# Fitting a minibinder to a Jiangellaceae phosphatase domain

This site poses a problem of mixed chemistry. Its helices and loops place greasy side chains beside arginines and glutamates, so a binder has to cover nonpolar surface while leaving nearby charges with either water or a partner. The target is a phosphotyrosine protein phosphatase I domain-containing protein from Jiangellaceae, and the binder is a 65-residue minibinder that meets it with two helices.

Target sequence: MGASIDVLFVCTAGRCRSPVAAAMLDTYARREGVPLTGRSAALVGAHGSVPPVGITLMRERGLELAGHRSLPVTPAAITAADLVLGMEREHVREVVGRHPGAWVKTFTLKDFVRRVEKAAVRGRHQRLTDWLEHVGEGRTLAHVEGESPEDDLADPYGQRAGAWREVIDELDDLVRRLIPNVT

Starting binder sequence: SKREKQILEIAARLAMRMLERYMKRIRKNEGGDSEEEREEEEEDEEWLKSILEFLEEYKEEQKKQ

Structure prediction before any mutation:
């Protein structure tokens, strides 16, 4: 296995969307022999667990999150990550506002997946940061302002199992589409 | 390049907004004694240092142009 690409998923509390996405990426990439790893971090707070409804639904997919405890986003975590993926535009603004050098490697998950599916595959000799700059070509401040259904994943916190299933299904689709395009 | 300049301008705008927010929070929390406020100040200082270093480099790059 060659050098792994480290993906940091972020959301506000680090309890729902980001740990789910990280667990999916880590597991699915390992099964496919793709050198990607997934981690998650919280923009606010630390040590939060996944709600019981999320734990139960992820177990139905063979993924165990009962032991998850959120870790805070830190400058070191952002620096170490090869790619940073927020669940909403707000998360991108928070990461880049705190760590301005991270713009090139920070996207919403939804926007990133759409972009990589249209981008040329990373060349054998193309540095990851150069490829990410091309993937993000044309992005402006307007692309990360406000709220957008196109870029924002619904927050299932406090919601019933149905809403949780919808978000989990959407994350599953996005992560499975991500993996073949990041190599 | 023009692309690199556009990237830096986006990052600088987001950094300046964050700086303003941190400065307001520091001013509001001046003299705070709670452990939560103290931890918040320490996190803000770490991020503030990173933001200020970026903005100083950004200003130096603008002078070369």

All structures and binding effects here come from computation, and none has been measured. Each candidate is made from the best design so far and compared with it.

## 1. Ile10 and Leu14

In the binder's first helix, Ile10 rests against the target's Trp103, Thr140 and Leu141, and Leu14 against its Arg93, Val96, Trp103 and Leu141. Is it worth changing Ile10 to Leu and Leu14 to Phe?

Result: Probably not; binding is predicted to fall sharply. No reliable bound arrangement emerges, so new contacts cannot be read. Both substitutions stay nonpolar, which suggests that shape matters here, though neither can be blamed alone.

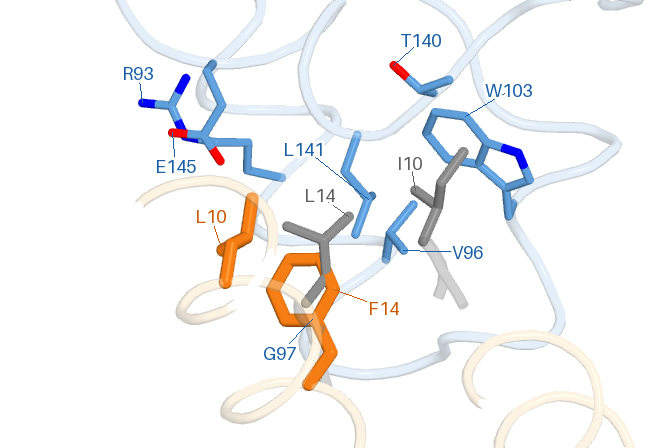
Ile10 to Leu and Leu14 to Phe, with old side chains in gray, new ones in orange and target residues, including Val96, Trp103 and Leu141, in blue. In every panel, a dashed line is a polar contact in that particular model; a bond that most other predictions lack is treated as absent in the text.

## 2. Ala11

The binder's Ala11, in the first helix, touches the target's Pro100. Does changing Ala11 to Gln reduce affinity?

Result: No, predicted affinity increases. Gln11 keeps the Pro100 contact and also reaches the target's Trp103, while the binder's Ile7 loses touch with the target's Glu133. The longer side chain probably covers surface that alanine leaves open. This becomes the best design so far.

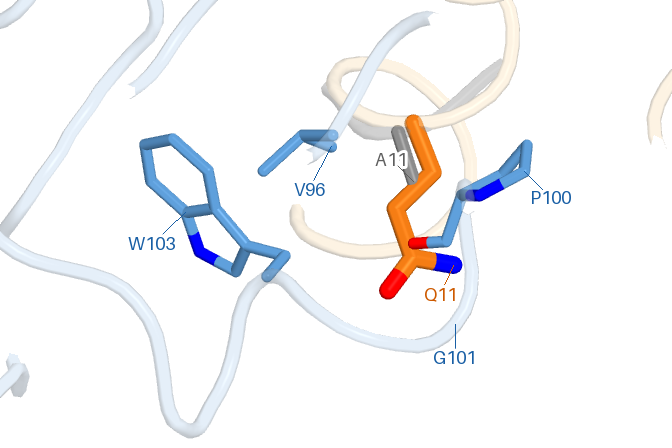
Ala11 to Gln, beside the target's Val96, Pro100, Gly101 and Trp103.

## 3. Ser50 and Ile51

In the binder's second helix, Ser50 only grazes the target's Arg98, while Ile51 lies against it. After changing Ser50 to Ala and Ile51 to Val, does the binder hold on more or less avidly?

Result: Apparently neither; modelled binding looks unchanged. Ala50 has no lasting contact, and Val51 touches the target's Arg98 and Pro100. The binder's Gln11 gains hydrogen bonds to the target backbone while a few contacts elsewhere lapse, so gains and losses may cancel. Neither substitution is kept.

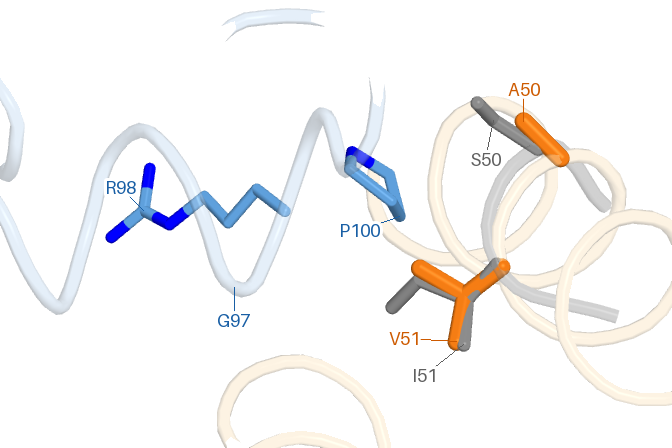
Ser50 to Ala and Ile51 to Val, near the target's Gly97, Arg98 and Pro100.

## 4. Gly31

Gly31 sits in a binder loop and makes no sustained contact with the target. Is binding tighter or looser after changing Gly31 to Asp?

Result: Neither, really, in the prediction. Asp31 also stays clear of the target, so its charge presumably faces water. Glycine stays.

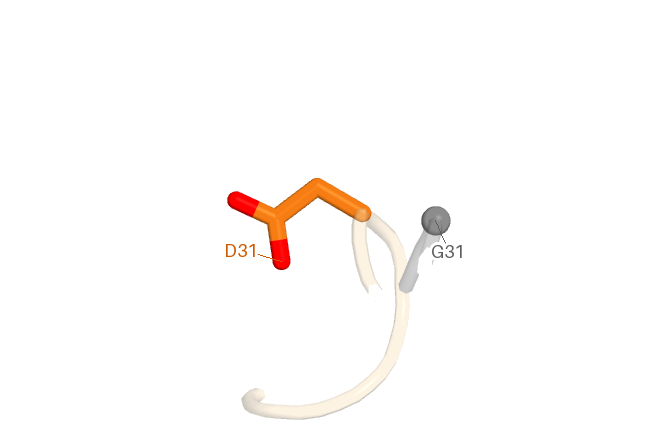
Gly31 to Asp, with no target residue close enough to be drawn.

## 5. Glu43 and Trp47

In the binder's second helix, Glu43 has no regular partner on the target, whereas Trp47 spreads over the target's Val73, Thr74, Pro75, Ile78, Arg98 and His99. Would changing Glu43 to Ser and Trp47 to Phe pay off?

Result: Not for binding; no change is expected. Ser43 remains out of contact, and Phe47 keeps all of tryptophan's partners except His99. The binder's Gln11 gains a hydrogen bond to the backbone of the target's Pro100. A smaller aromatic ring seems sufficient for this patch, but the pair is not adopted.

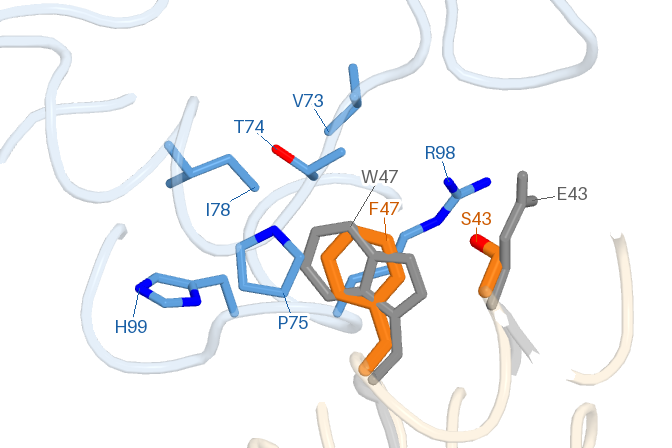
Glu43 to Ser and Trp47 to Phe, with the target's Val73, Thr74, Pro75, Ile78, Arg98 and His99.

## 6. Ile7 and Gln11

One turn apart on the binder's first helix, Ile7 touches the target's Trp103, and Gln11 touches its Pro100 and Trp103. Does changing Ile7 to Leu and Gln11 to Phe reduce affinity?

Result: Yes, computed affinity drops steeply, and the binder finds no dependable placement. A rigid ring may not fit where flexible glutamine does, but the altered branching at position 7 could also be responsible. Both substitutions are discarded.

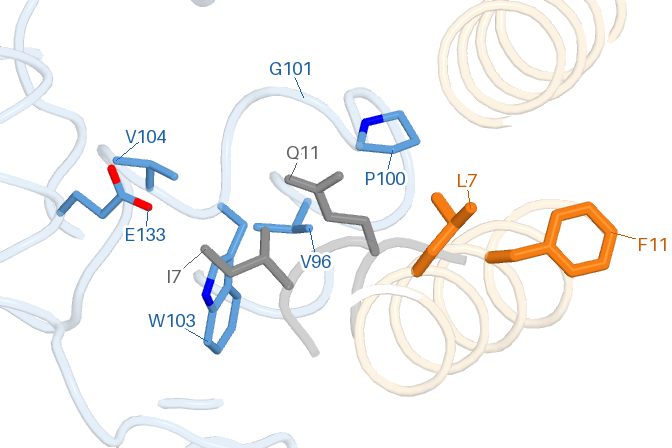
Ile7 to Leu and Gln11 to Phe, laid onto the earlier design's pose near the target's Pro100, Trp103 and Val104.

## 7. Ile7 and Ile10

The binder's Ile7 and Ile10 both lean on the target's Trp103, and Ile10 also meets its Thr140 and Leu141. After changing Ile7 to Val and Ile10 to Tyr, is binding more or less avid?

Result: Much less avid, the prediction suggests, with no trustworthy complex to inspect. Valine may leave a gap, or tyrosine may crowd the target; the pairing cannot separate these possibilities. Both isoleucines stay.

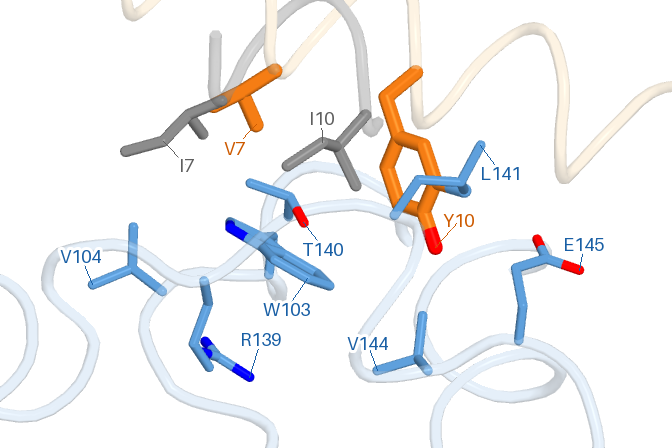
Ile7 to Val and Ile10 to Tyr, with the target's Trp103, Val104, Thr140 and Leu141.

## 8. Arg17

Arg17, in the binder's first helix, forms a salt bridge with the target's Glu145 but also lies near the like charge of its Arg93. Does changing Arg17 to Ala make binding tighter or looser?

Result: Looser, as modelled. Ala17 makes no steady contact. Elsewhere, the binder's Ile10 and Trp47 lose the target's Leu141 and Ile78, respectively, while its Leu14 gains the target's Trp103. The salt bridge probably outweighs any repulsion from Arg93, and Arg17 is retained.

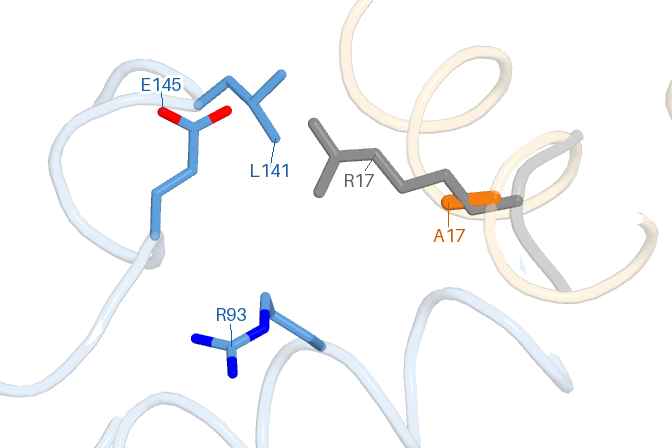
Arg17 to Ala, near the target's Arg93, Leu141 and Glu145.

## 9. Ala15

Ala15, in the binder's first helix, sits against the target's Pro100. Is it worthwhile to change Ala15 to Ser?

Result: Not for affinity, which is predicted to stay about level. Ser15 trades the proline contact for a hydrogen bond to the backbone of the target's Gly97. The binder's Gln11 gains backbone hydrogen bonds too, but it and Trp47 lose some packing. Polar groups give up water to make such bonds, which may explain the lack of net gain. Alanine stays.

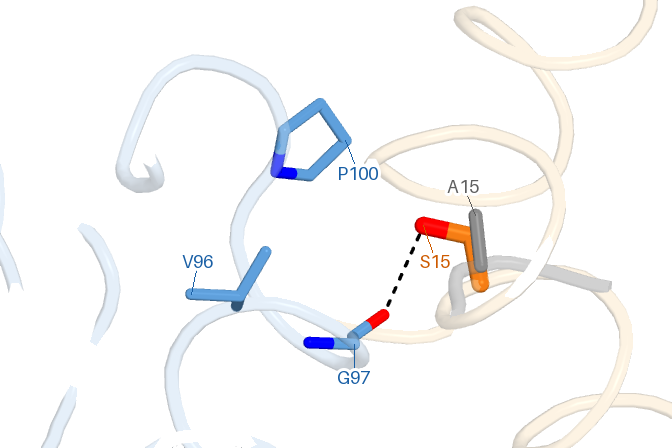
Ala15 to Ser, beside the target's Val96, Gly97 and Pro100.

## 10. Leu14

In the best design so far, the binder's Leu14 nestles among the target's Arg93, Val96 and Leu141. Does changing Leu14 to Gln reduce affinity?

Result: Yes, predicted affinity falls greatly, and no convincing bound position remains. Glutamine is close to leucine in size, so the likely problem is a polar amide set against nonpolar surface. The substitution is dropped.

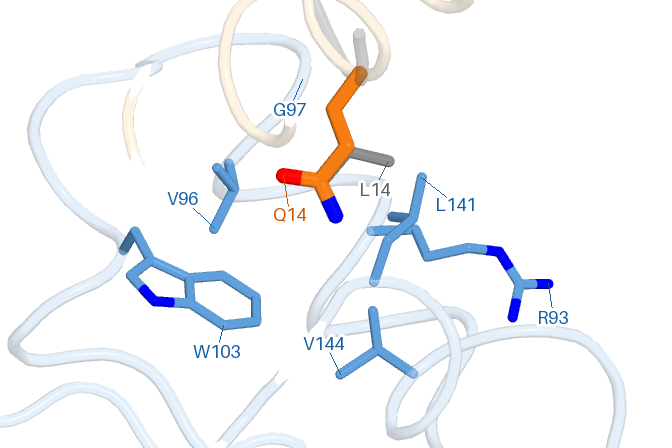
Leu14 to Gln, laid onto the earlier design's pose among the target's Arg93, Val96, Trp103 and Leu141.

## 11. Leu14

The binder's Leu14 bridges the target's Val96 and Leu141 and also touches its Arg93. After changing Leu14 to Ser, does the binder bind more or less avidly?

Result: Far less avidly, by computation, and its placement is again uncertain. Serine is both short and polar, so it probably cannot replace leucine's hydrophobic packing. Leucine stays.

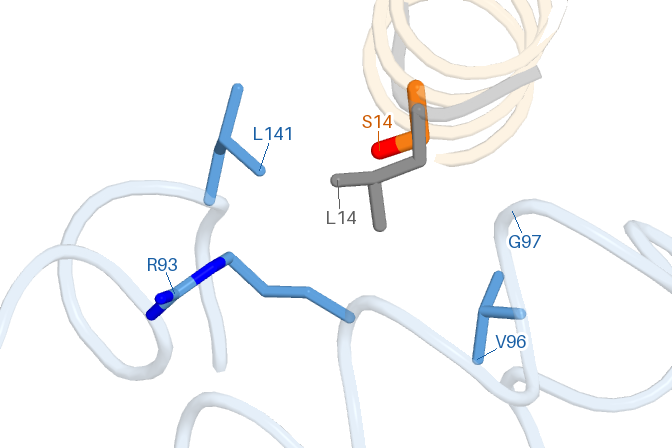
Leu14 to Ser, laid onto the earlier design's pose near the target's Arg93, Val96 and Leu141.

## 12. Glu42

Glu42, in the binder's second helix, has no persistent contact with the target. Should binding be tighter or looser after changing Glu42 to Ala?

Result: Neither, according to the prediction. Ala42 is likewise out of contact. The binder's Ile7 regains the target's Glu133, and its Arg17 moves away from the target's Arg93, but these distant shifts bring no evident benefit. The substitution is not kept.

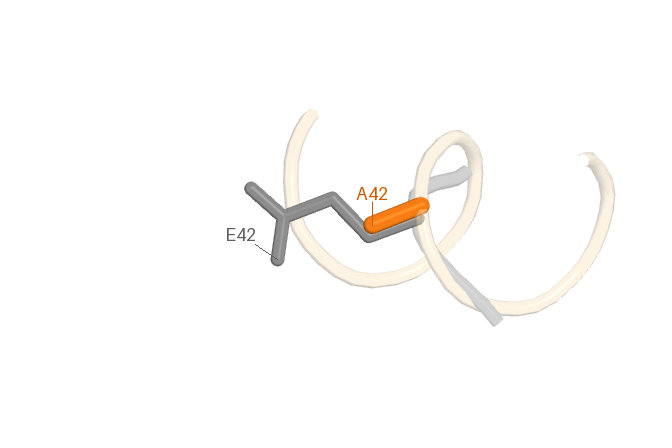
Glu42 to Ala, with no target residue near enough to be shown.

## 13. Trp47 and Ser50

The binder's Trp47 covers the target's Val73, Thr74, Pro75, Ile78, Arg98 and His99, while Ser50, a turn along, just brushes that Arg98. Is it worth changing Trp47 to Phe and Ser50 to Ile?

Result: Probably, yes. A gain in binding is predicted. Phe47 keeps every partner but His99, and Ile50 now packs against the target's Pro75 and His99. The binder's Gln11 also hydrogen-bonds to the backbone of the target's Pro100.

That bond and Phe47 both appear in candidate 5 without a gain, which points toward the added nonpolar packing of Ile50. However, Ile50 is never tested alone and may depend on the smaller ring beside it. Both substitutions enter the best design so far.

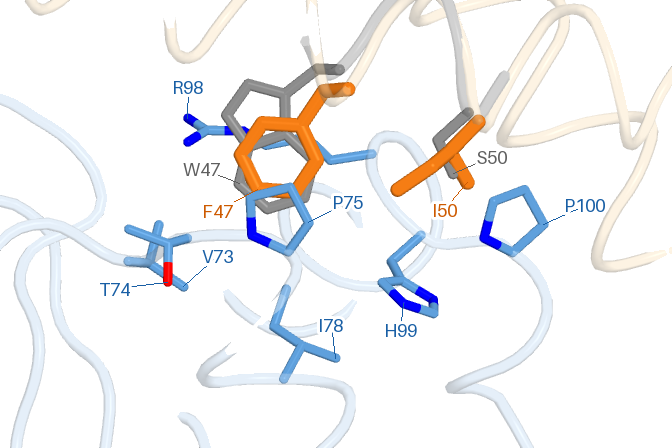
Trp47 to Phe and Ser50 to Ile, with the target's Pro75, Ile78, Arg98 and His99.

## 14. Leu14

In this updated binder, Leu14 still contacts the target's Arg93, Val96 and Leu141. Does changing Leu14 to Ala reduce affinity?

Result: Yes, modelled affinity decreases sharply, leaving no credible binding arrangement. Alanine is nonpolar and suits a helix, so the likely cause is lost bulk. Alongside the glutamine and serine candidates, this suggests that the position needs both size and hydrophobicity. Leucine is retained.

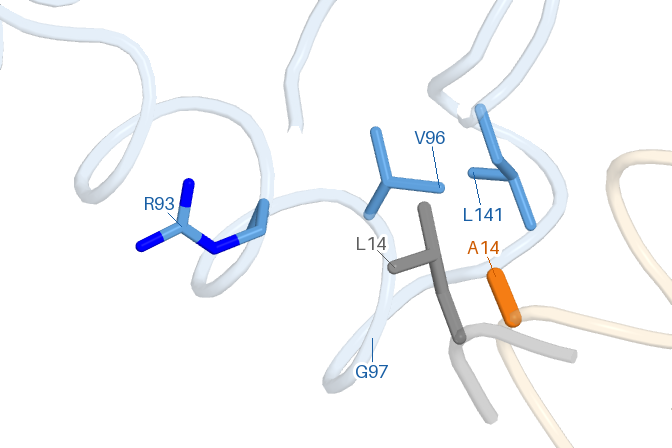
Leu14 to Ala, near the target's Arg93, Val96, Gly97 and Leu141.

## 15. Glu56

Glu56, in the binder's second helix, does not consistently touch the target. After changing Glu56 to Gln, is binding more or less avid?

Result: Apparently neither; predicted binding holds steady. Gln56 finds no target partner either, so the charge here probably matters little to the interface. Glutamate stays.

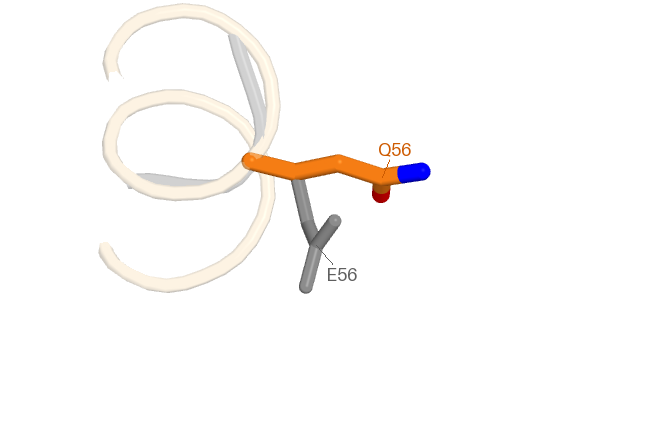
Glu56 to Gln, with no target residue within drawing range.

## What this target wants from a binder

The best design overall is candidate 13, which carries Ala11 to Gln, Trp47 to Phe and Ser50 to Ile. It is predicted to bind far better than the starting design, with a confidently modelled interface.

Final binder sequence: SKREKQILEIQARLAMRMLERYMKRIRKNEGGDSEEEREEEEEDEEFLKIILEFLEEYKEEQKKQ

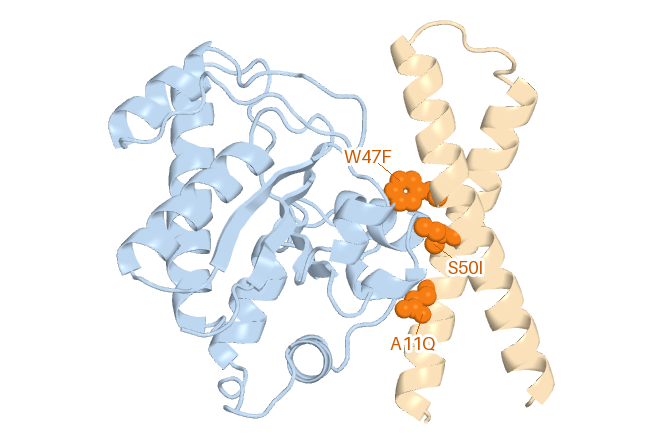
The whole final complex, with the target in pale blue, the binder in pale orange and the side chains that differ from the start as orange spheres.

On the binder's first helix, the predictions favor a substantial aliphatic side chain at position 14, where leucine meets the target's Val96 and Leu141. They favor glutamine over alanine at 11, against the target's Pro100 and Trp103, and arginine at 17, opposite its Glu145. Isoleucines at 7 and 10 are the safer choice beside the target's Trp103, although their replacements are tested only in pairs. The binder's Arg3 and Arg21 form further salt bridges, to the target's Glu137 and Glu94, but their contributions are untested.

On the second helix, the predictions favor an aromatic ring at 47 and a branched nonpolar side chain at 50, with Phe and Ile together covering the target's Pro75, Arg98 and His99.

The predictions argue against small or polar residues at binder position 14 and against removing Arg17. They also counsel caution with aromatic rings at 10, 11 and 14, since every pair containing one loses much of its computed binding. Extra hydrogen bonds do not guarantee a gain, and little is expected from changing the charge at positions away from the target, such as 31, 42 and 56.